# Substitutions in a minibinder for a Halobacteriales transcriptional regulator

The target is a transcriptional regulator from Halobacteriales, or possibly one domain of it.

Target sequence: MTDTDHTTEPTPEEAEYPELLLITADSQEKATEREIELAERFERGEQVPHLLNFDNPEDLRKLLTQRRLQVLRSIKNDPPMSLRRLAERLDRNPSEVVADVNLLAEYGIVYFREEGRAKAPFVPYEKITIEVDMLSAGSGRRSSASA

Starting binder: MKRIGFYRFLYRKLLRSLRNFLRRQARARRSGSARRRSRRARRQERLYRRLEPVIRRFYRRFMGRR

Folding the sequences together gives this model.
């Protein structure tokens, strides 16, 4: 769904992104609970991260392959002027690099800015944190028996 | 300022969560099961009742300004 608003949408370079992208691997229910909490904190004026949750950890593993992590680091360290330039830098097949970047963009990890006729990728976050909550299992409560 | 990136990201997440809940409800109704007994199902229902007003407030705050 494409939003139309009254204010001119700022360029991606002018945007205020949070410094942190938080990636989690929780159930849908827990992720929804966290989304509600983050939304409420945001309404109170707090700084909150962007959140990306994988309720199937296999999907997270499939997304953040070694090659795609190399793509992310290359983009963040030295934002290229185009995807073609990025592929040249990485000495990789351009169609494969384009696919990698587009997938990362679909998940909201990579964004684009216009550079003439080309789309230049960039990563706006200063930190990406992957958080696994080892304490959320309901079975852990059962082990206490006295609960 | 591009705070819209954050709002868009979070709003889309909230809407996806609501859509998944509604799809799950529709599937349960089609199966004809009157069995809604599990504690998980009740907890999930309470969670989505919390979700709806948050989505409504976000929508009103950002879309109602237009």
């Amino acid at each position: 769904m494409t939003d139309t608003d009254h204010t001119t949408e700022p360029t991606p370079e002018e945007a205020e992104y949070p410094e942190l992208l938080l990636i989690t691997a929780d159930s849908q229910e827990k992720a929804t609970e966290r989304e509600i909490e983050l939304a409420e904190r945001f309404e109170r004026g707090e700084q909150v991260p962007h959140l990306l949750n994988f309720d199937n950890p296999e999907d997270l593993r499939k997304l953040l392959t070694q090659r795609r992590l190399q793509v992310l680091r290359s983009i963040k360290n030295d934002p290229p002027m185009s995807l073609r330039r990025l592929a040249e830098r990485l000495d990789r097949n351009p169609s494969e690099v384009v696919a990698d970047v587009n997938l990362l963009a679909e998940y909201g990890i990579v964004y684009f800015r216009e550079e003439g006729r080309a789309k230049a990728p960039f990563v706006p976050y200063e930190k990406i944190t992957i958080e696994v909550d080892m304490l959320s299992a309901g079975s852990g409560r059962r082990s206490s028996a006295s609960a | 300022m591009k705070r819209i990136g954050f709002y868009r990201f979070l709003y889309r997440k909230l809407l996806r969560s609501l859509r998944n809940f509604l799809r799950r409800q529709a599937r349960a109704r089609r199966s004809g099961s009157a069995r809604r007994r599990s504690r998980r199902a009740r907890r999930q229902e309470r969670l989505y009742r919390r979700l709806e007003p948050v989505i409504r407030r976000f929508y009103r705050r950002f879309m109602g300004r237009r």

Every structure and binding outcome here is computed rather than measured.

## K2E + L14P + F62Y

Suppose someone swaps in K2E + L14P + F62Y. Is that an upgrade for binding?

Result: No, a predicted downgrade, and the candidate cannot be placed reliably on the target. In the parent sequence, K2 only grazes the target and F62 has no lasting contact, while L14, in the first helix, rests against target E35. Proline disrupts helices, making L14P a plausible but unproven culprit.

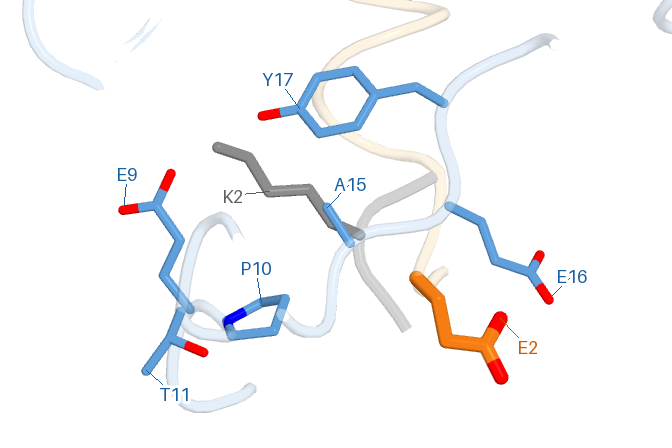
K2E near target P10 and E16, with the candidate overlaid on the earlier pose; old side chains are gray, new ones orange and target residues blue. Dashes in these pictures mark polar contacts in a single prediction; a bond that most other predictions lack is treated as absent in the text.

## F9M + L14E + R61A

Is F9M + L14E + R61A worth making?

Result: Probably not; binding is predicted to fall, and no dependable pose emerges. Binder F9 originally lies against target H50, while R61 has no regular partner. L14E would put a negative charge beside target E35, so repulsion may contribute.

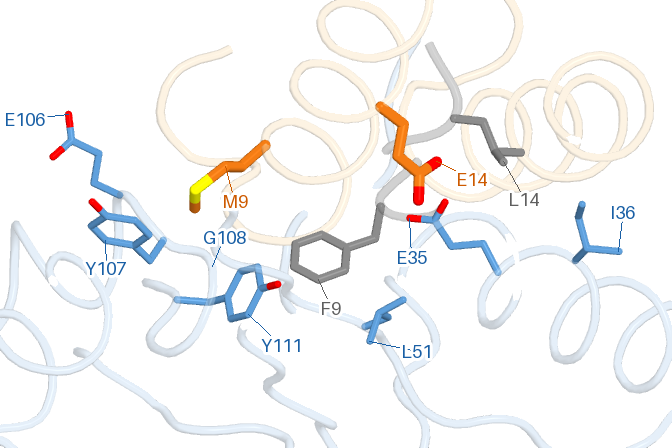
L14E and F9M, shown with target E35, I36, L51 and Y111.

## F9N + Q44F

Tighter or looser binding after F9N + Q44F?

Result: Looser, by prediction, with the binder's placement uncertain. F9N replaces the ring touching target H50 with a small amide. Q44F, in the second helix, puts a ring where a polar side chain meets target E29. Either could be responsible.

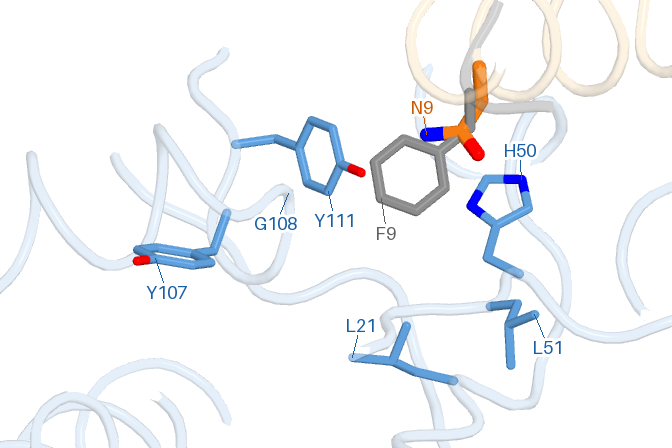
F9N with target H50, L51 and Y111.

## F9K

How does binding shift, if at all, with F9K?

Result: It stays about level in the prediction. Lysine gives up the contact with target H50. Elsewhere, binder V54 reaches target E40, while binder S17 and F58 lose some contacts. The ring at position 9 appears dispensable here, and the parent sequence stays.

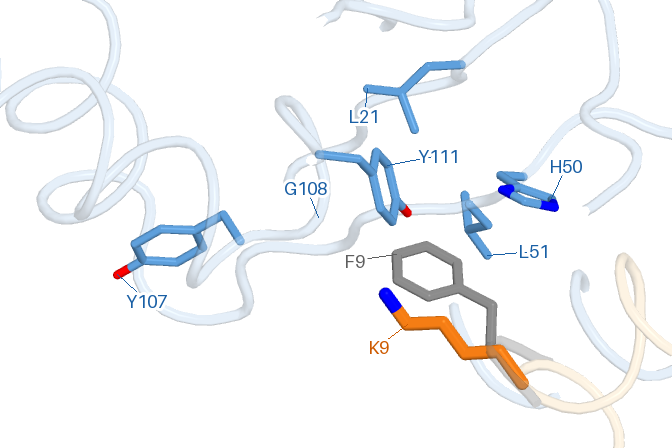
F9K alongside target H50, L51 and Y111.

## F9T + S17E

Would swapping in F9T + S17E be an upgrade?

Result: No, a downgrade is predicted, with no trustworthy pose. In the first helix of the parent sequence, S17 hydrogen bonds to target T32 and E35. Glutamate is larger and could repel E35. Since F9 has already proved replaceable, suspicion leans toward S17E, although threonine at position 9 is untested alone.

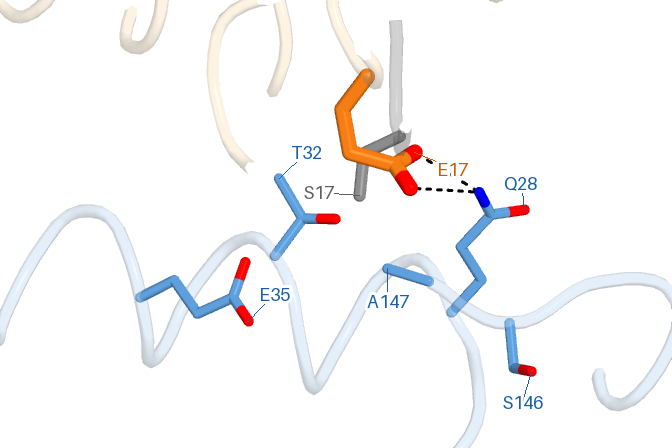
S17E near target Q28, T32 and E35.

## F6Q

What about F6Q: is it worth it?

Result: Probably, yes. A large gain in binding is predicted, and this candidate becomes the parent sequence. Early in the first helix, binder F6 touches target P18, F42, V48, P49 and H50. Glutamine keeps only F42, the binder repositions, and its K13 leaves target E35.

Those lost contacts do not explain the gain. One possibility is that the bulky ring holds the binder in a less favorable position, which a slimmer, polar side chain lets it escape.

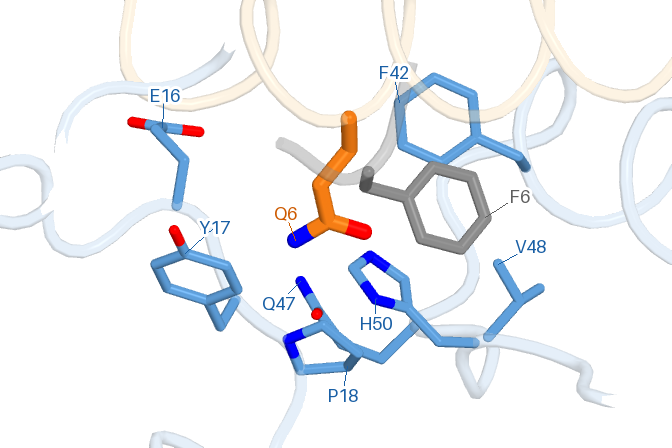
F6Q among target P18, F42, V48 and H50.

## R8Y + F9S + R12N

Does R8Y + F9S + R12N make binding tighter or looser?

Result: Looser, in the model. Binder Y8 finds target E9 and P10, which R8 does not hold, and S9 trades the ring contact with target H50 for a hydrogen bond. Position 12 only brushes target E9 either way. However, the pose moves and binder R40 loses its salt bridge to target E29. Removing two arginines may also weaken attraction to this acidic target.

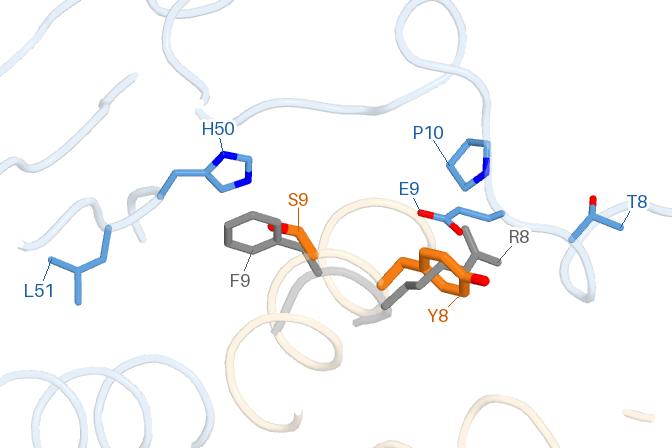
F9S and R8Y with target E9, P10, H50 and L51.

## L10F + R12Y + R50T

Which way, if any, does binding move with L10F + R12Y + R50T?

Result: Sharply downward, by prediction, and the pose is no longer reliable. In the parent sequence, L10 sits against target F42, R50 leans on target I36, and R12 is peripheral. A ring at position 10 might crowd the interface, and two positive charges also disappear, but these effects cannot be separated.

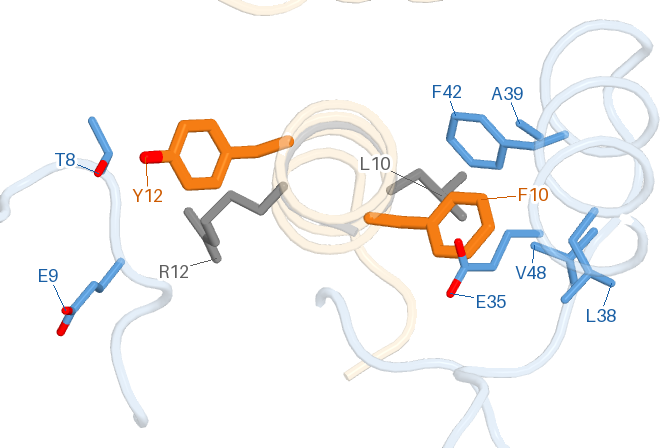
L10F and R12Y with target E9, A39 and F42, the candidate overlaid on the earlier pose.

## R3Y + Q6M + L47R

Suppose the binder takes R3Y + Q6M + L47R. An upgrade?

Result: No, a large predicted downgrade, without a credible pose. All three positions touch the target in the parent sequence. R3, in the opening loop, hydrogen bonds with target E16 and the F42 backbone; Q6 touches F42; and L47 lies against target E29 and E33. Arginine might seem suited to those glutamates, but this combination shows no benefit from it.

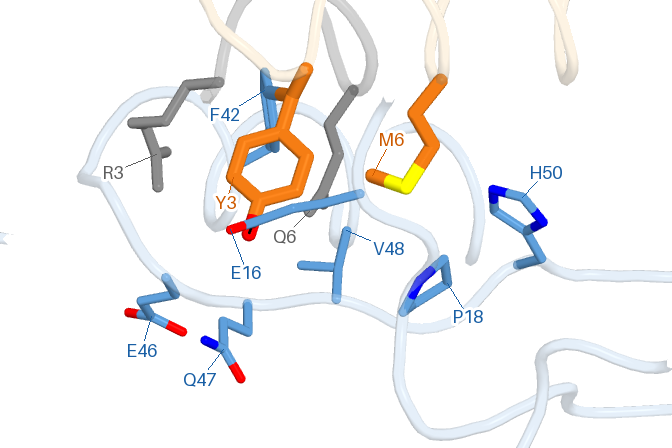
Q6M and R3Y near target E16, P18, F42 and V48.

## Y7R + K13N

Is there anything to gain from Y7R + K13N?

Result: Probably, yes. Binding is predicted to improve, and both substitutions enter the parent sequence. Binder R7 preserves the tyrosine's contact with target F42 while adding positive charge. N13 keeps the lysine's hydrogen bond to the backbone of target L51 and also touches target E35.

Nearby, binder R3 gains a hydrogen bond to the target E46 backbone, Q6 reaches target P18, and F9 reaches target L51. The first helix seems to sit more snugly, though neither substitution can claim the credit alone.

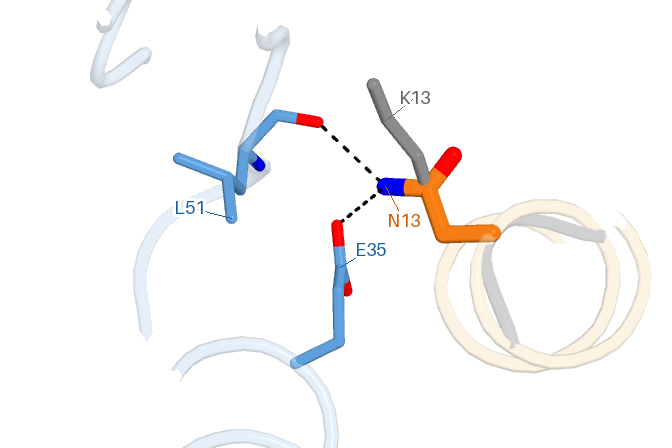
K13N with target E35 and L51, the old binder overlaid on the new pose.

## R3N + F9N + Q44N

Tighter or looser with R3N + F9N + Q44N?

Result: Much looser, according to the prediction. Binder N3 still touches target F42 but loses the arginine's hydrogen bonds to the F42 and E46 backbone. N44, shorter than glutamine, hardly reaches target E29, and binder F58 loses target E43.

N9 keeps target H50 and hydrogen bonds to the L51 backbone, and new contacts include a salt bridge from binder R24 to target E29. These gains apparently fail to compensate.

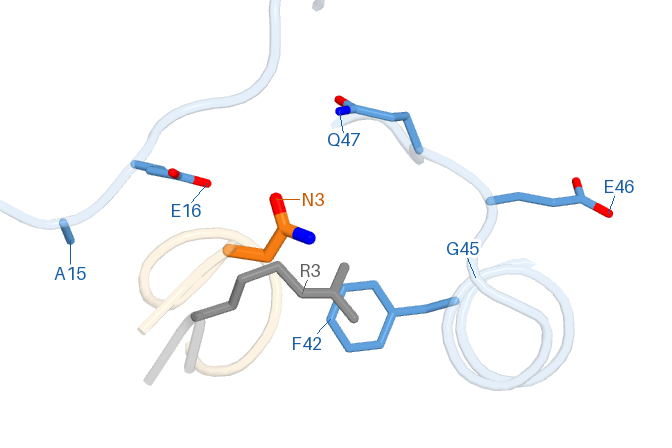
R3N near target E16, F42 and E46.

## Q44M + R50K

Does binding shift with Q44M + R50K?

Result: It shifts downward in the model. Binder M44 still lies against target E29, though it cannot donate a side-chain hydrogen bond, and K50 retains little of the arginine's contact with target I36. As the pose moves, binder F62 gains target F42 and E43, but R3 loses target F42 and E46, and L10 loses target A39. The cost may thus arise far from the substitutions.

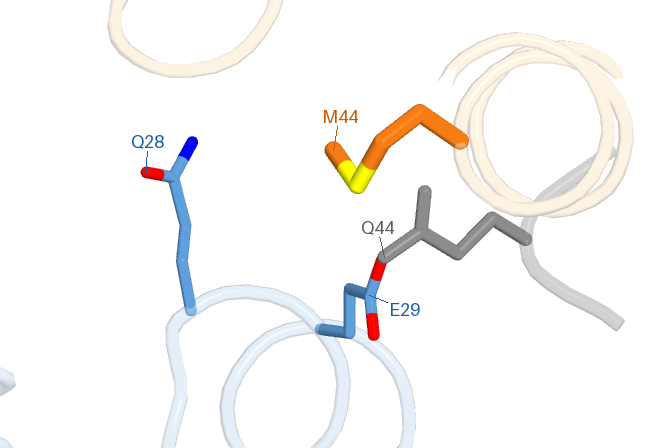
Q44M beside target Q28 and E29.

## Q6K + R39Q + R43N

Would Q6K + R39Q + R43N count as an upgrade?

Result: No, the prediction is a downgrade. Like Q6, binder K6 touches target Y17 and P18 and shares a backbone hydrogen bond with E16. It adds a bond to the target A15 backbone but lets go of F42, as does binder R3 in the altered pose. Binder R39 and R43 have little direct contact to lose, though their charge may help at a distance.

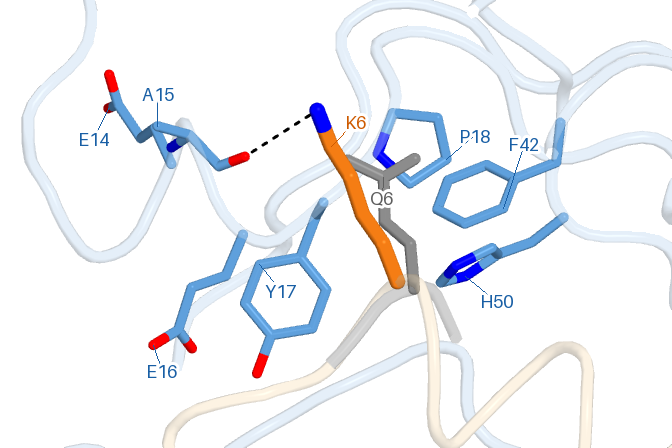
Q6K with target A15, E16, Y17, P18 and F42.

## F9L + L10I + L18A

Is F9L + L10I + L18A worth a try?

Result: Probably, yes. The model predicts stronger binding, and all three join the parent sequence. Binder L9 keeps target H50 but drops L51, while I10 keeps target A39 and F42 but drops L38. Position 18 has no persistent contact before or after.

The new contacts come in the second helix: the pose adjusts, binder R61 touches target E43 and hydrogen bonds to its backbone, and F62 meets target F42. Reshaping the first helix may let the second settle closer.

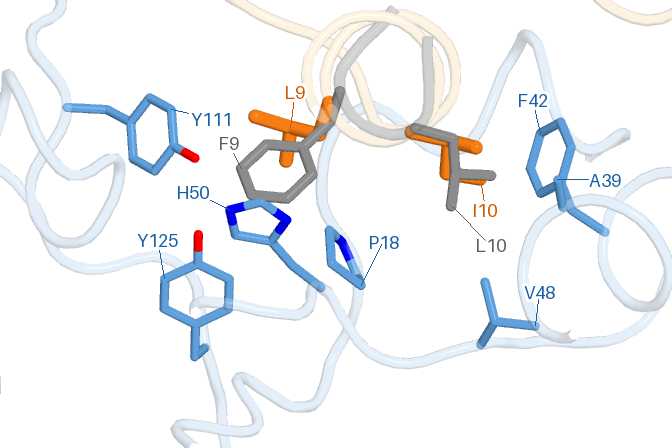
F9L and L10I with target A39, F42, V48 and H50.

## R3H + N20K + F21L

After R3H + N20K + F21L, is binding tighter or looser?

Result: Neither, really, as predicted. Binder H3 touches target Q47 in place of the arginine's salt bridge to E16. K20 keeps the asparagine's contact with target Q28 and adds a salt bridge to D55, while L21 newly reaches Q28. Gains and losses may cancel, and the parent sequence is retained.

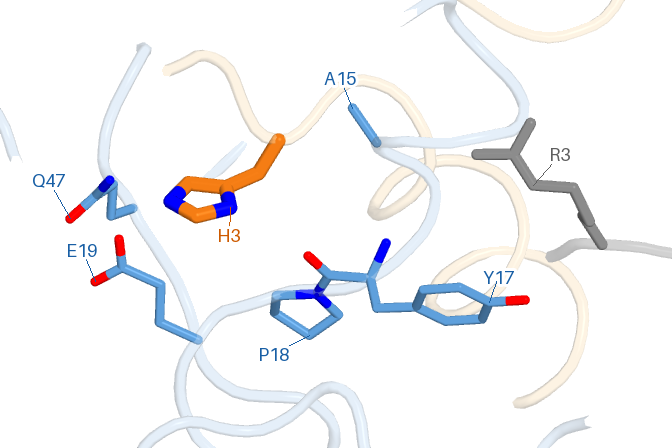
R3H near target P18 and Q47, the old binder overlaid on the new pose.

## N20K + A34L

How does binding respond to N20K + A34L?

Result: No real shift is predicted. Binder K20 again forms a salt bridge to target D55, and now hydrogen bonds to Q28 as well. Loop position 34 stays off the interface. An exposed salt bridge often gains little over contact with water, which may be why this candidate does not displace the parent sequence.

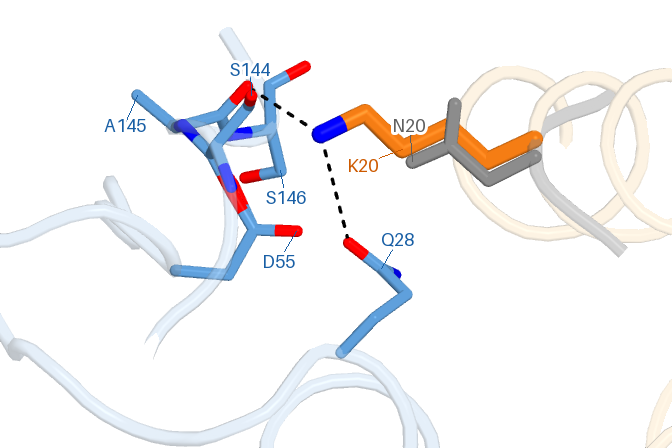
N20K with target Q28 and D55.

## S17A + R39P + R50K

Suppose S17A + R39P + R50K goes in. Is that an upgrade?

Result: No, more of a wash in the prediction, so nothing carries forward. Binder A17 still touches target T32 without the serine's hydrogen bond, suggesting that small size is enough. K50 again only skims target I36. Position 39 remains clear of the target, which perhaps explains why a proline in the helix is tolerated.

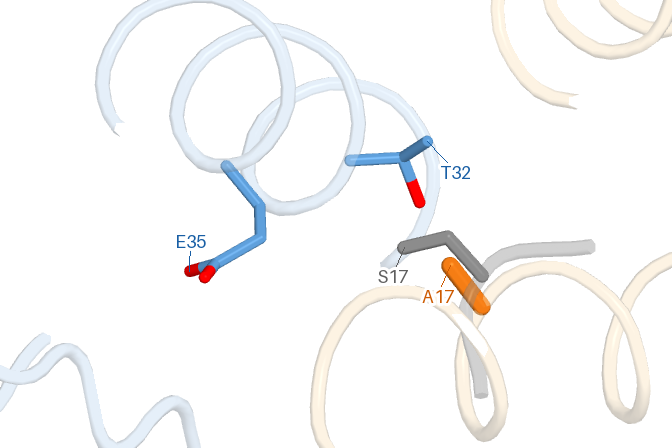
S17A beside target T32 and E35.

## Q6N + R57K

Are Q6N + R57K worth adopting?

Result: Probably not; weaker binding is expected. Binder N6 preserves the contacts with target P18 and F42 and a hydrogen bond to the V48 backbone, but loses the backbone pairing with E16. In the second helix, R57 forms salt bridges to target E40 and E43, and K57 holds neither. Arginine's broad charged tip may span the pair better. Binder L14 also loses target A39, and R61 its bond to the target E43 backbone.

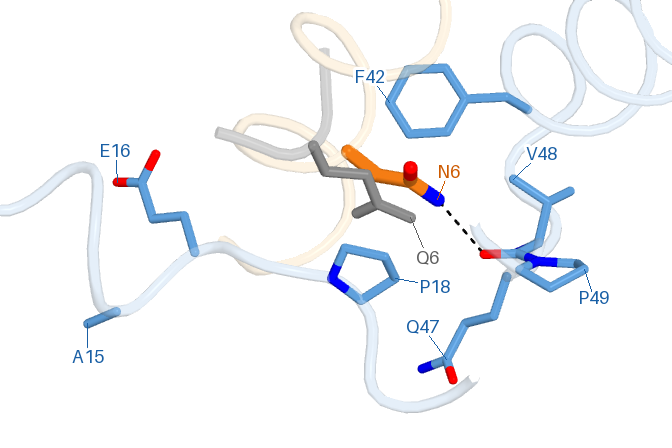
Q6N among target E16, P18, F42 and V48.

## N13H

Tighter or looser binding after N13H?

Result: Looser, the model says. Binder N13 touches target E35 and hydrogen bonds to the L51 backbone. Histidine gives up both for a contact with target H50, and binder R61 loses some contact with target E43. Since lysine can also make the L51 bond, the rigid ring may simply aim its hydrogen bond donor poorly.

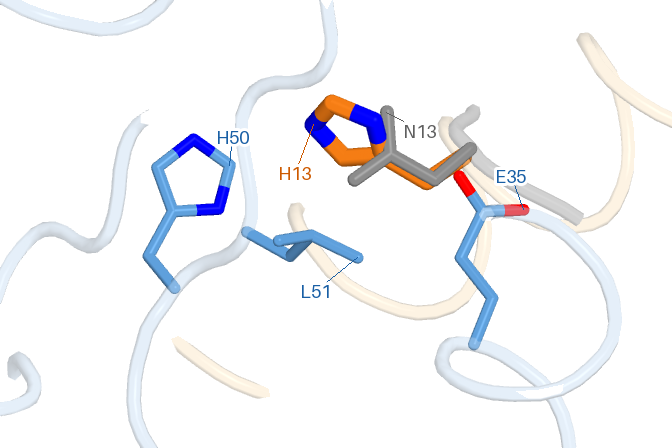
N13H with target E35, H50 and L51.

## What this target wants from a binder

The best design overall carries F6Q + Y7R + F9L + L10I + K13N + L18A. It is predicted to bind far better than the starting binder, with a confidently modelled interface.

Final binder: MKRIGQRRLIYRNLLRSARNFLRRQARARRSGSARRRSRRARRQERLYRRLEPVIRRFYRRFMGRR

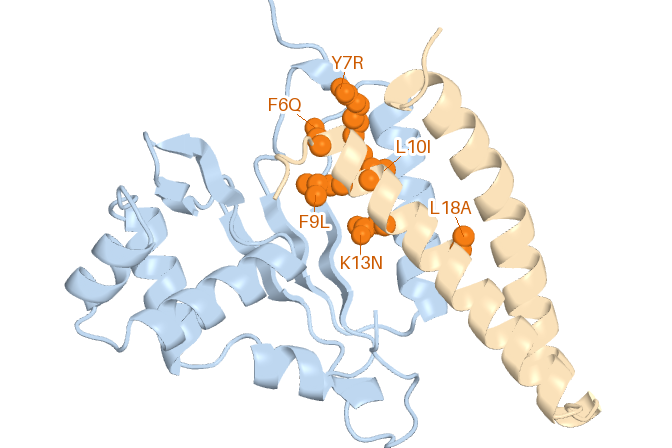
The final complex, with the target pale blue, the binder pale orange and side chains that differ from the start as orange spheres.

In the first helix, the predictions favor glutamine over phenylalanine at binder position 6, the clearest single gain. It touches target P18 and F42 and hydrogen bonds with the backbone at E16 and V48. They also favor asparagine over histidine at position 13, reaching the target L51 backbone. A small residue suits position 17 against target T32, while position 9 need not be aromatic.

Target A39 and F42 form a central nonpolar patch, covered by binder R7, I10, L14, F58 and F62. Binder L47 and L51 extend the contact toward target T32 and I36. Around these, the modelled interface pairs arginines with target glutamates: R3 with E16, R24 and R40 with E29, and R57 with E40 and E43. Binder Q44 adds a hydrogen bond to target E29. Most of these roles are inferred from contacts rather than tested singly.

The predictions discourage glutamate at binder positions 14 and 17, proline at 14, a ring at 10 and lysine at 57, though each appears only alongside other substitutions. Extra contacts are no guarantee: a new salt bridge from position 20 brings no predicted gain, while the two helices seem to benefit from side chains that let them settle onto the target together.